# Tuning a minibinder against a bacterial thioesterase

The target is a bacterial thioesterase, an enzyme that hydrolyses thioester bonds. The sequence here may be just one domain of it.

Target: MIWSPARSYPQTPGDQASGVSSTGVDEEHHLQAGLSAEITLTVAESDTAIALGSGDVPVLATPRLVALCEEATVAAMAGQIPEGSTSVGIRVEIEHMKPSVVGETVVARATLVDVDARRLQFTTTVADANGAAIAVARVWRVVVERDRFLDR

The site is a surface of beta strands and nearby loops. The starting design is a 63-residue minibinder that meets it with two helices and their connecting loop.

Starting binder: MKKKKMTAEEIMKDTMGNFKPMKRVIRRLRKEGRISEKEEEAMLEAAMEFFMAALKKRLKQQQ

In silico complex, binder last:
């Protein structure tokens, strides 16, 4: 049935009916420490250092791994900010510990660890199918109004 | 040719062997002041979940 979505951020009448008006800004980002998500990547030739121009070895490129870590942070935020808002990455620190060859599968898990107004700080841990360490990362994102950011 | 099928004990030992290096790196980053206590806690929790998932999957495939 439904596993845990009802607890994550339900639209229960008792919690939201009375406080929706001027407090909508606070509820516009239901971002609380502990939000998490996983993203899986099976390394393709297009993901390699050769393909991305970041090296000359046919292994998962560090820039692609950074993108995977950011994808996981986006997934962790899914449904937690209003439609008129988005988030942008502003800083990444990564330890890329083990190469991954084409055909290998890696999983990135991001966790929101700090919320300071519109500034978000995540950790991301990446492992292969056997639980071996691939990377750990710190990712910072900022919630922005979509139209204002794009200057439309 | 193909590798011999691992026993449950070999799978547990191998999977634990994968987890220990991850824990060691996270602990080192904390000791070096490169991550906060909250970040360390989140990273260790994720590492444990990866270990548990890998162990469960690999033991299931043994059957």
């Amino acid at each position: 049935m439904i596993w845990s979505p009802a607890r994550s951020y339900p639209q229960t009448p008792g919690d939201q009916a009375s406080g929706v008006s001027s407090t909508g800004v606070d509820e516009e980002h239901h971002l609380q420490a502990g939000l998490s998500a996983e993203i899986t990547l099976t390394v393709a030739e297009s993901d390699t250092a050769i393909a991305l121009g970041s090296g000359d070895v046919p292994v998962l490129a560090t820039p692609r791994l950074v993108a995977l870590c950011e994808e996981a942070t986006v997934a962790a935020m899914a449904g937690q900010i209003p439609e008129g808002s988005t988030s942008v990455g502003i800083r990444v620190e990564i330890e890329h510990m083990k190469p991954s060859v084409v055909g290998e599968t890696v999983v990135a898990r991001a966790t929101l660890v700090d919320v300071d107004a519109r500034r978000l700080q995540f950790t991301t841990t990446v492992a292969d199918a056997n639980g071996a360490a691939i990377a750990v990362a710190r990712v910072w994102r900022v919630v922005v109004e979509r139209d204002r950011f794009l200057d439309r | 040719m193909k590798k011999k099928k691992m026993t449950a004990e070999e799978i547990m030992k191998d999977t634990m062997g994968n987890f220990k290096p991850m824990k060691r790196v996270i602990r080192r980053l904390r000791k070096e002041g490169r991550i906060s206590e909250k970040e360390e806690e989140a990273m260790l929790e994720a590492a444990m979940e990866f270990f548990m998932a890998a162990l469960k999957k690999r033991l299931k495939q043994q059957q």

None of these binders has been made or tested, so structures and binding effects alike are computed. Each variant is built on the best design so far, called the parent, and compared with it. Swaps are always in the binder, and the residues they contact are the target's.

## Variant 1: Tyr29, Phe35, Arg46 and Leu49

Q: Binder Leu29 touches target Glu95, Ile35 touches Arg138, Ala46 meets Arg109 and Thr125, and Glu49 forms a salt bridge with Arg109. Would you expect tyrosine in place of Leu29, phenylalanine in place of Ile35, arginine in place of Ala46 and leucine in place of Glu49 to destabilise the complex?

A: Yes, it is likely destabilised severely, and no reliable binding arrangement emerges. Adding positive charge beside Arg109 while removing its partner could contribute.

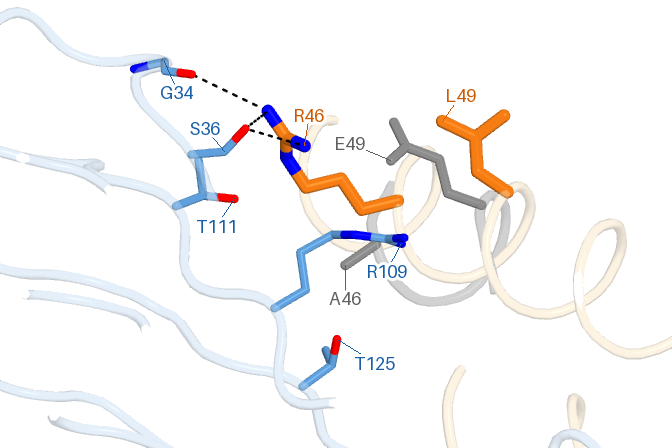
Arg46 and Leu49 near target Arg109 and Thr125, with old side chains gray, new ones orange and target residues blue. Only one of the repeated predictions is pictured each time, with dashes for its possible hydrogen bonds; the discussion ignores those that don't recur across predictions.

## Variant 2: Gly42

Q: Ala42, in the binder's second helix, rests against target Thr111. Is glycine in place of Ala42 likely to strengthen binding?

A: No, it probably weakens it greatly, leaving the binder's placement uncertain. Losing the methyl group may both remove a snug contact and loosen the helix.

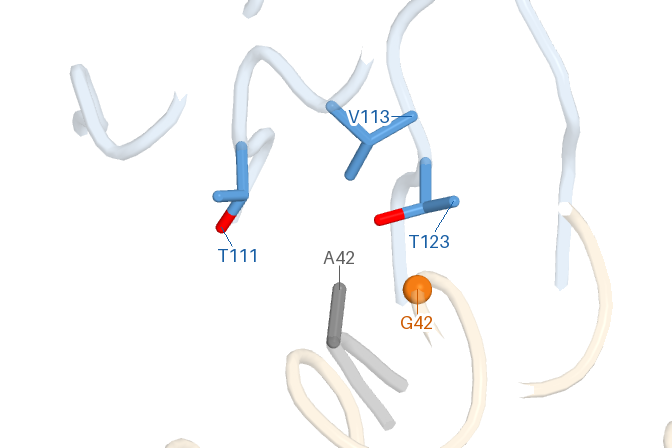
Glycine in place of Ala42, with target Thr111, Val113 and Thr123.

## Variant 3: Phe29 and Asn38

Q: Binder Leu29 lies against target Glu95, while Lys38 grazes Val113. How do phenylalanine in place of Leu29 and asparagine in place of Lys38 change affinity?

A: They probably lower it sharply. Without a dependable model of the complex, contacts cannot explain why.

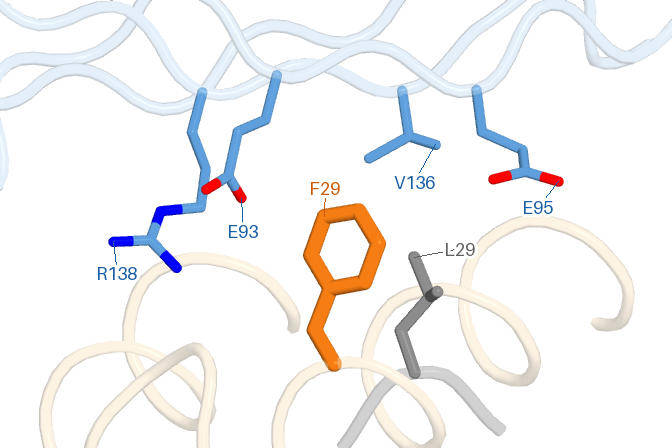
Phenylalanine in place of Leu29, with target Glu93, Glu95 and Arg138.

## Variant 4: Gly35 and Val50

Q: Binder Ile35 touches target Arg138, and Phe50 covers Val107, Arg109, Thr125, Val126 and Ala127. Would you expect glycine in place of Ile35 and valine in place of Phe50 to destabilise the complex?

A: Yes, likely by a wide margin, with no clear docking position. Both side chains shrink, and valine may be too short to span the ring's patch.

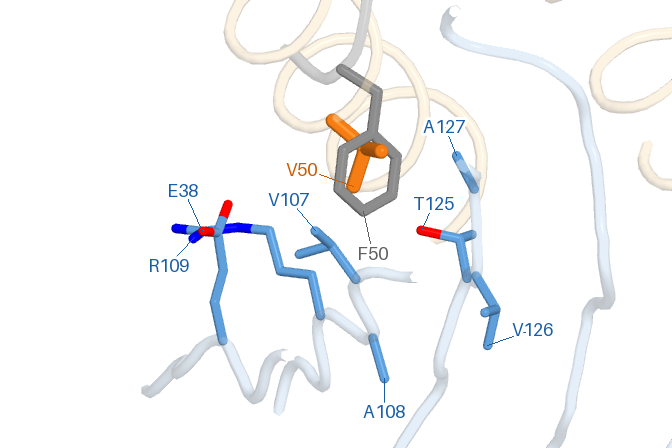
Valine in place of Phe50, with target Val107, Arg109 and Thr125.

## Variant 5: His50

Q: Binder Phe50 reaches that same patch, across two target strands, from the second helix. Is histidine in place of Phe50 likely to strengthen binding?

A: Yes, likely, and this becomes the parent. Histidine still lies against Val107, Thr125 and Ala127, and adds hydrogen bonds to the backbone and side chain of Thr125. A ring with polar nitrogens seems to suit this partly polar surface, even though a few packing contacts disappear elsewhere.

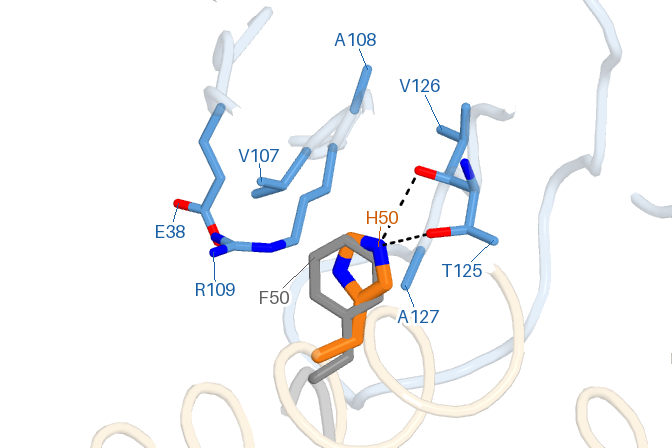
Histidine in place of Phe50, with target Val107, Thr125 and Ala127.

## Variant 6: Gln18 and Phe22

Q: In the first helix, Asn18 hydrogen-bonds to the target's Asn130 backbone and touches Gly131 and Ala132, while Met22 meets Thr125 and Ala133. How do glutamine in place of Asn18 and phenylalanine in place of Met22 change affinity?

A: They probably raise it, and both carry forward. Phe22 keeps methionine's contacts and adds Val126, Ala127 and Val136. Gln18 trades the Asn130 bond for one to Lys98 and a backbone bond with Ala133. Broader hydrophobic packing is a plausible reason, though either swap could be responsible.

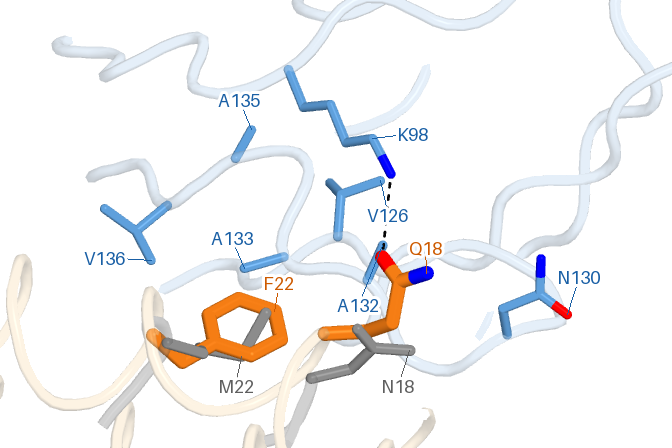
The Phe22 and Gln18 swaps, with target Lys98, Val126, Ala133 and Val136.

## Variant 7: Tyr26

Q: Ile26, in the first helix, sits against target Val136. Would you expect tyrosine in place of Ile26 to destabilise the complex?

A: No, stability likely stays about the same, and the parent is kept. Tyrosine retains Val136 and hydrogen-bonds to Thr123. However, the salt bridges from binder Arg34 to Glu95 and binder Glu39 to Arg138 vanish, perhaps cancelling the gain.

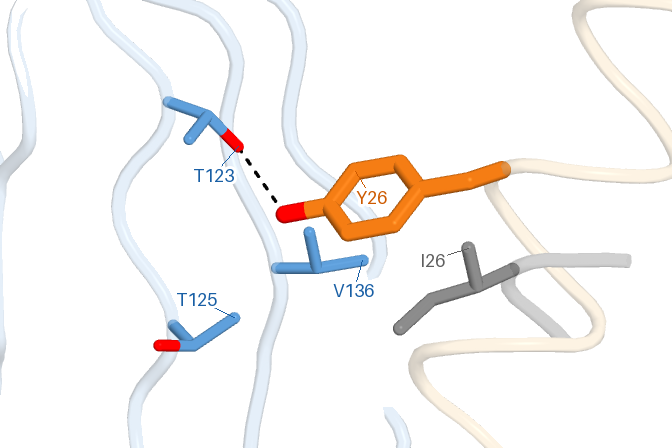
Tyrosine in place of Ile26, with target Thr123, Thr125 and Val136.

## Variant 8: Phe26 and Tyr34

Q: Binder Ile26 touches target Val136, while Arg34 in the loop pairs with Glu95 and makes a backbone hydrogen bond to Arg138. Are phenylalanine in place of Ile26 and tyrosine in place of Arg34 likely to strengthen binding?

A: No, they probably weaken it greatly, and the binder finds no convincing fit. Since position 26 tolerates a tyrosine ring, suspicion leans toward replacing the long, charged arginine.

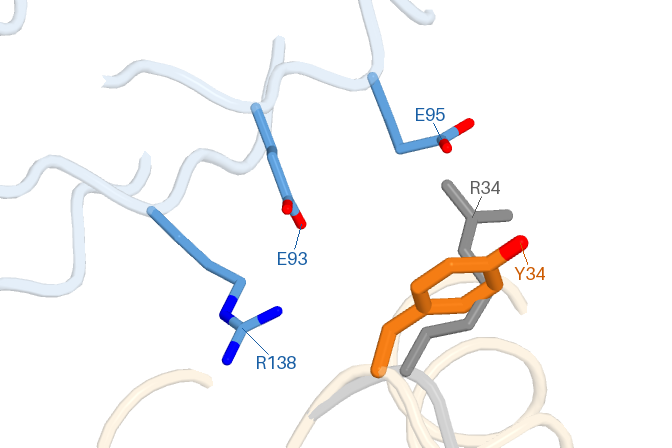
Tyrosine in place of Arg34, overlaid on the parent's pose, with target Glu93, Glu95 and Arg138.

## Variant 9: Ile19 and Tyr22

Q: Binder Phe19 only brushes target Gly131, whereas Phe22 contacts Thr125, Val126, Ala127, Ala133 and Val136. How do isoleucine in place of Phe19 and tyrosine in place of Phe22 change affinity?

A: They probably lower it a great deal. Ile19 makes no lasting contact. Tyr22 reaches Met97 and hydrogen-bonds to the Val126 backbone but leaves Ala127 and Val136, and binder Arg34 loses its salt bridge. The hydroxyl may pull the ring from its hydrophobic seat, although losing Phe19 could also matter.

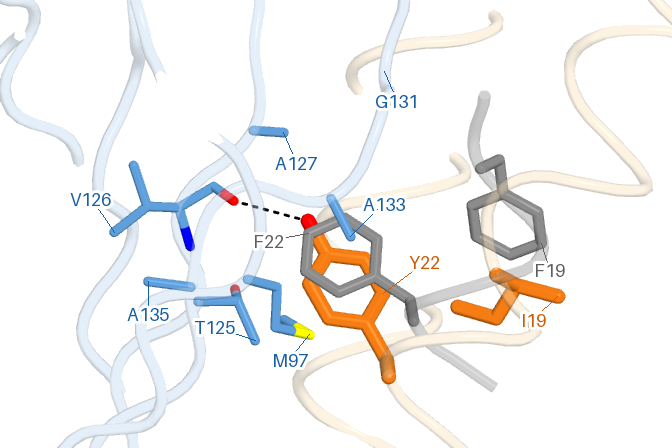
The Tyr22 and Ile19 swaps, with target Met97, Val126, Gly131 and Ala133.

## Variant 10: Glu20, Glu21, Ser46 and Gly48

Q: Binder Lys20 and Met48 have no consistent target contact, Pro21 skims Met97 and Ala133, and Ala46 touches Thr125. Would you expect glutamate in place of both Lys20 and Pro21, serine in place of Ala46 and glycine in place of Met48 to destabilise the complex?

A: No, the complex is likely stabilised, and all four swaps enter the parent. Only Ser46 steadily engages the target, keeping Thr125 while touching and hydrogen-bonding to Arg109. That bond may help, as may removing a proline from the first helix, but no swap is tested alone.

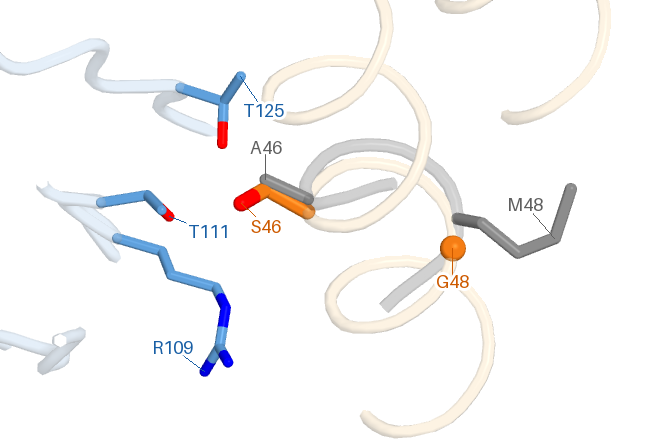
The Ser46 and Gly48 swaps, with target Arg109, Thr111 and Thr125.

## Variant 11: Thr35

Q: Ile35, in the binder's loop, leans on target Arg138. Is threonine in place of Ile35 likely to strengthen binding?

A: No, it is probably neutral, so the parent stays. Threonine hardly reaches Arg138, and binder Met43 loses touch with Val136, suggesting that neither contact is essential.

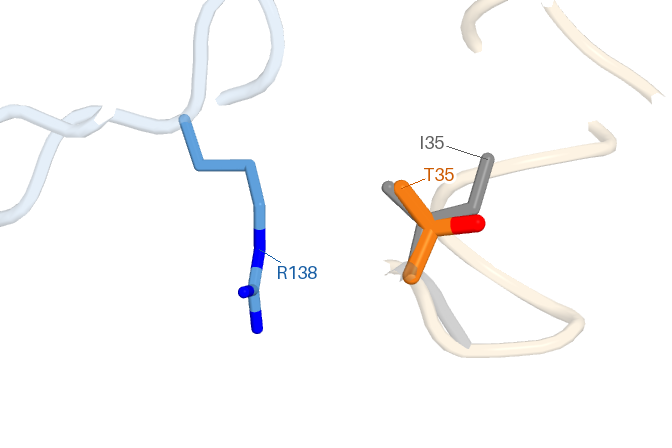
Threonine in place of Ile35, with target Arg138.

## Variant 12: Gly54

Q: Ala54, in the second helix, lightly contacts the target loop at Ala129, Asn130 and Gly131. How does glycine in place of Ala54 change affinity?

A: It probably lowers it. Glycine grazes only Ala129, while binder Gln18 loses Gly131 and Phe22 loses Val126. A more flexible helix may loosen this end of the interface.

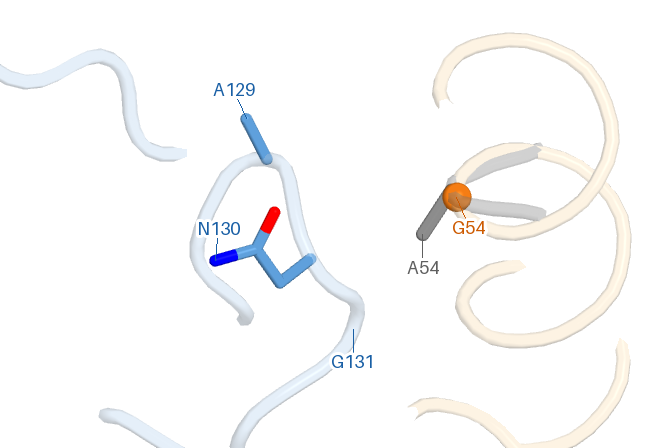
Glycine in place of Ala54, with target Ala129, Asn130 and Gly131.

## Variant 13: Thr18, Thr39, Tyr43 and Gln50

Q: Binder Gln18 touches target Gly131 and Ala132, Glu39 bonds with Gln121 and Arg138, Met43 covers Thr123, Thr125 and Val136, and His50 hydrogen-bonds to Thr125. Would you expect threonine in place of both Gln18 and Glu39, tyrosine in place of Met43 and glutamine in place of His50 to destabilise the complex?

A: Yes, it is likely much less stable, with no trustworthy bound structure. Removing a salt bridge and the histidine ring while adding central bulk offers several possible causes.

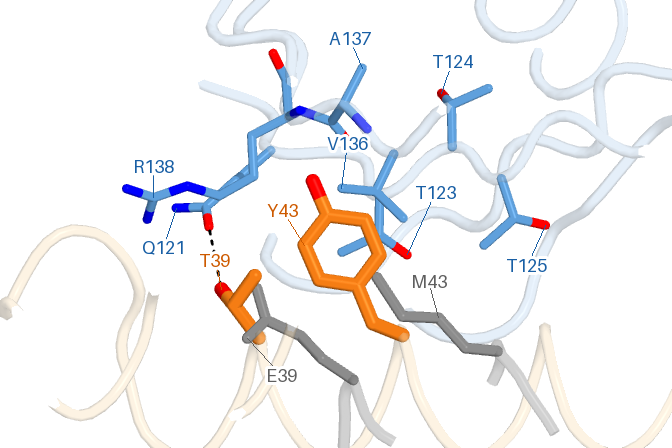
The Tyr43 and Thr39 swaps, with target Gln121, Thr123, Val136 and Arg138.

## Variant 14: Lys34 and Glu43

Q: Binder Arg34 pairs with target Glu95, and Met43 lies over Thr123, Thr125 and Val136. Are lysine in place of Arg34 and glutamate in place of Met43 likely to strengthen binding?

A: No, they probably weaken it drastically, and the binder's position is unresolved. Burying glutamate against uncharged residues could be costly, and lysine may not reproduce arginine's geometry.

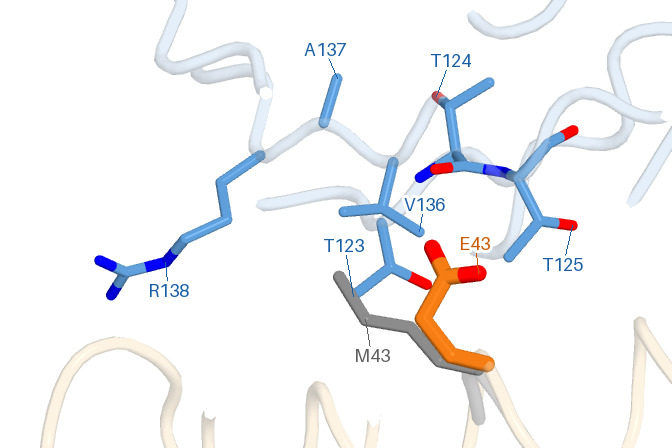
Glutamate in place of Met43, overlaid on the parent's pose, with target Thr123, Thr125 and Val136.

## Variant 15: Tyr18 and Lys50

Q: Binder Gln18 rests on target Gly131 and Ala132, while His50 touches Val107 and Ala127 and hydrogen-bonds to Thr125. How do tyrosine in place of Gln18 and lysine in place of His50 change affinity?

A: They probably lower it steeply. Tyr18 adds contact with Asn130. Lys50 bonds to the Val107 backbone and lies along Thr125, Val126 and Ala127, but the Thr125 hydrogen bonds are gone. That loss and a positive charge near Arg109 may be responsible, though tyrosine could share the blame.

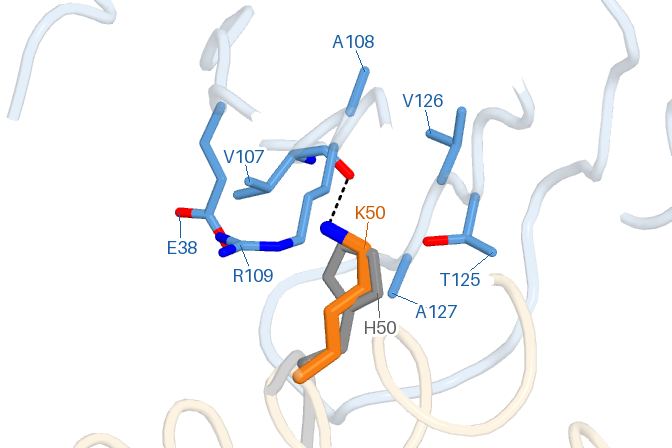
Lysine in place of His50, with target Val107, Arg109 and Thr125.

## Variant 16: Arg22, Leu34, Lys35 and Ala49

Q: Binder Phe22 sits on target Thr125, Val126, Ala133 and Val136, Arg34 pairs with Glu95, Ile35 touches Arg138, and Glu49 touches Arg109. Would you expect arginine in place of Phe22, leucine in place of Arg34, lysine in place of Ile35 and alanine in place of Glu49 to destabilise the complex?

A: Yes, it is likely destabilised heavily, and no credible binding mode appears. Positive charges on a largely hydrophobic patch and beside Arg138 may both hurt, as may losing the salt bridge.

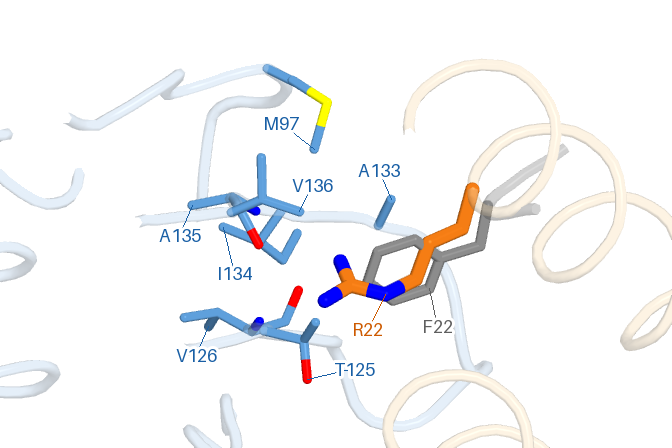
Arginine in place of Phe22, overlaid on the parent's pose, with target Met97, Val126, Ala133 and Val136.

## The final design

Variant 10 is the best overall and is predicted to bind far better than the start. It carries Gln18, Glu20, Glu21, Phe22, Ser46, Gly48 and His50.

Final binder: MKKKKMTAEEIMKDTMGQFEEFKRVIRRLRKEGRISEKEEEAMLESAGEHFMAALKKRLKQQQ

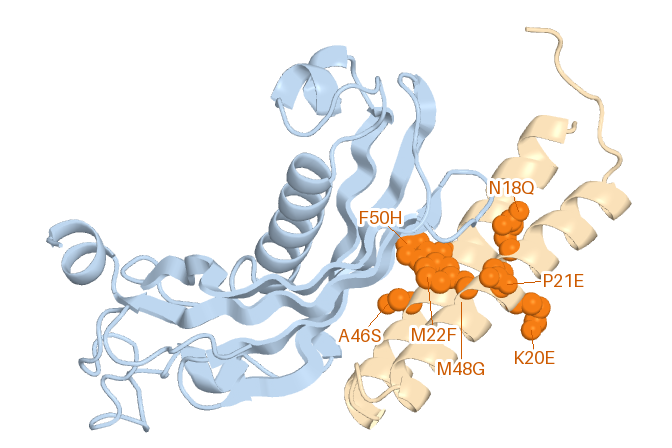
The whole final complex, with the target pale blue, the binder pale orange and side chains that differ from the start as orange spheres.

## What this target wants

The predictions favor a hydrophobic centre with polar contacts beside it. The clearest preference is histidine at binder position 50, a ring that both packs against and hydrogen-bonds to target Thr125. Nonpolar Phe22 and Met43 cover the surface around target Val136, Gln18 meets the target loop, and small Ser46 bonds to Arg109, although support for these four comes from combined swaps.

Toward the edge, the favored design matches charges: binder Arg34 with target Glu95, Lys38 with Asp114, and Glu39 with Arg138. There is some freedom nearby, since position 26 accepts tyrosine and position 35 threonine.

The predictions argue against glycine in place of Ala54 and especially Ala42, both facing the target, although glycine is carried at position 48, which has no steady contact. More tentatively, they disfavor charged side chains at positions 22, 43 and 50, a hydroxyl on the ring at 22, aromatic rings at 29, and replacing Arg34. A new hydrogen bond seems most useful when the main packing and charge pairs survive it.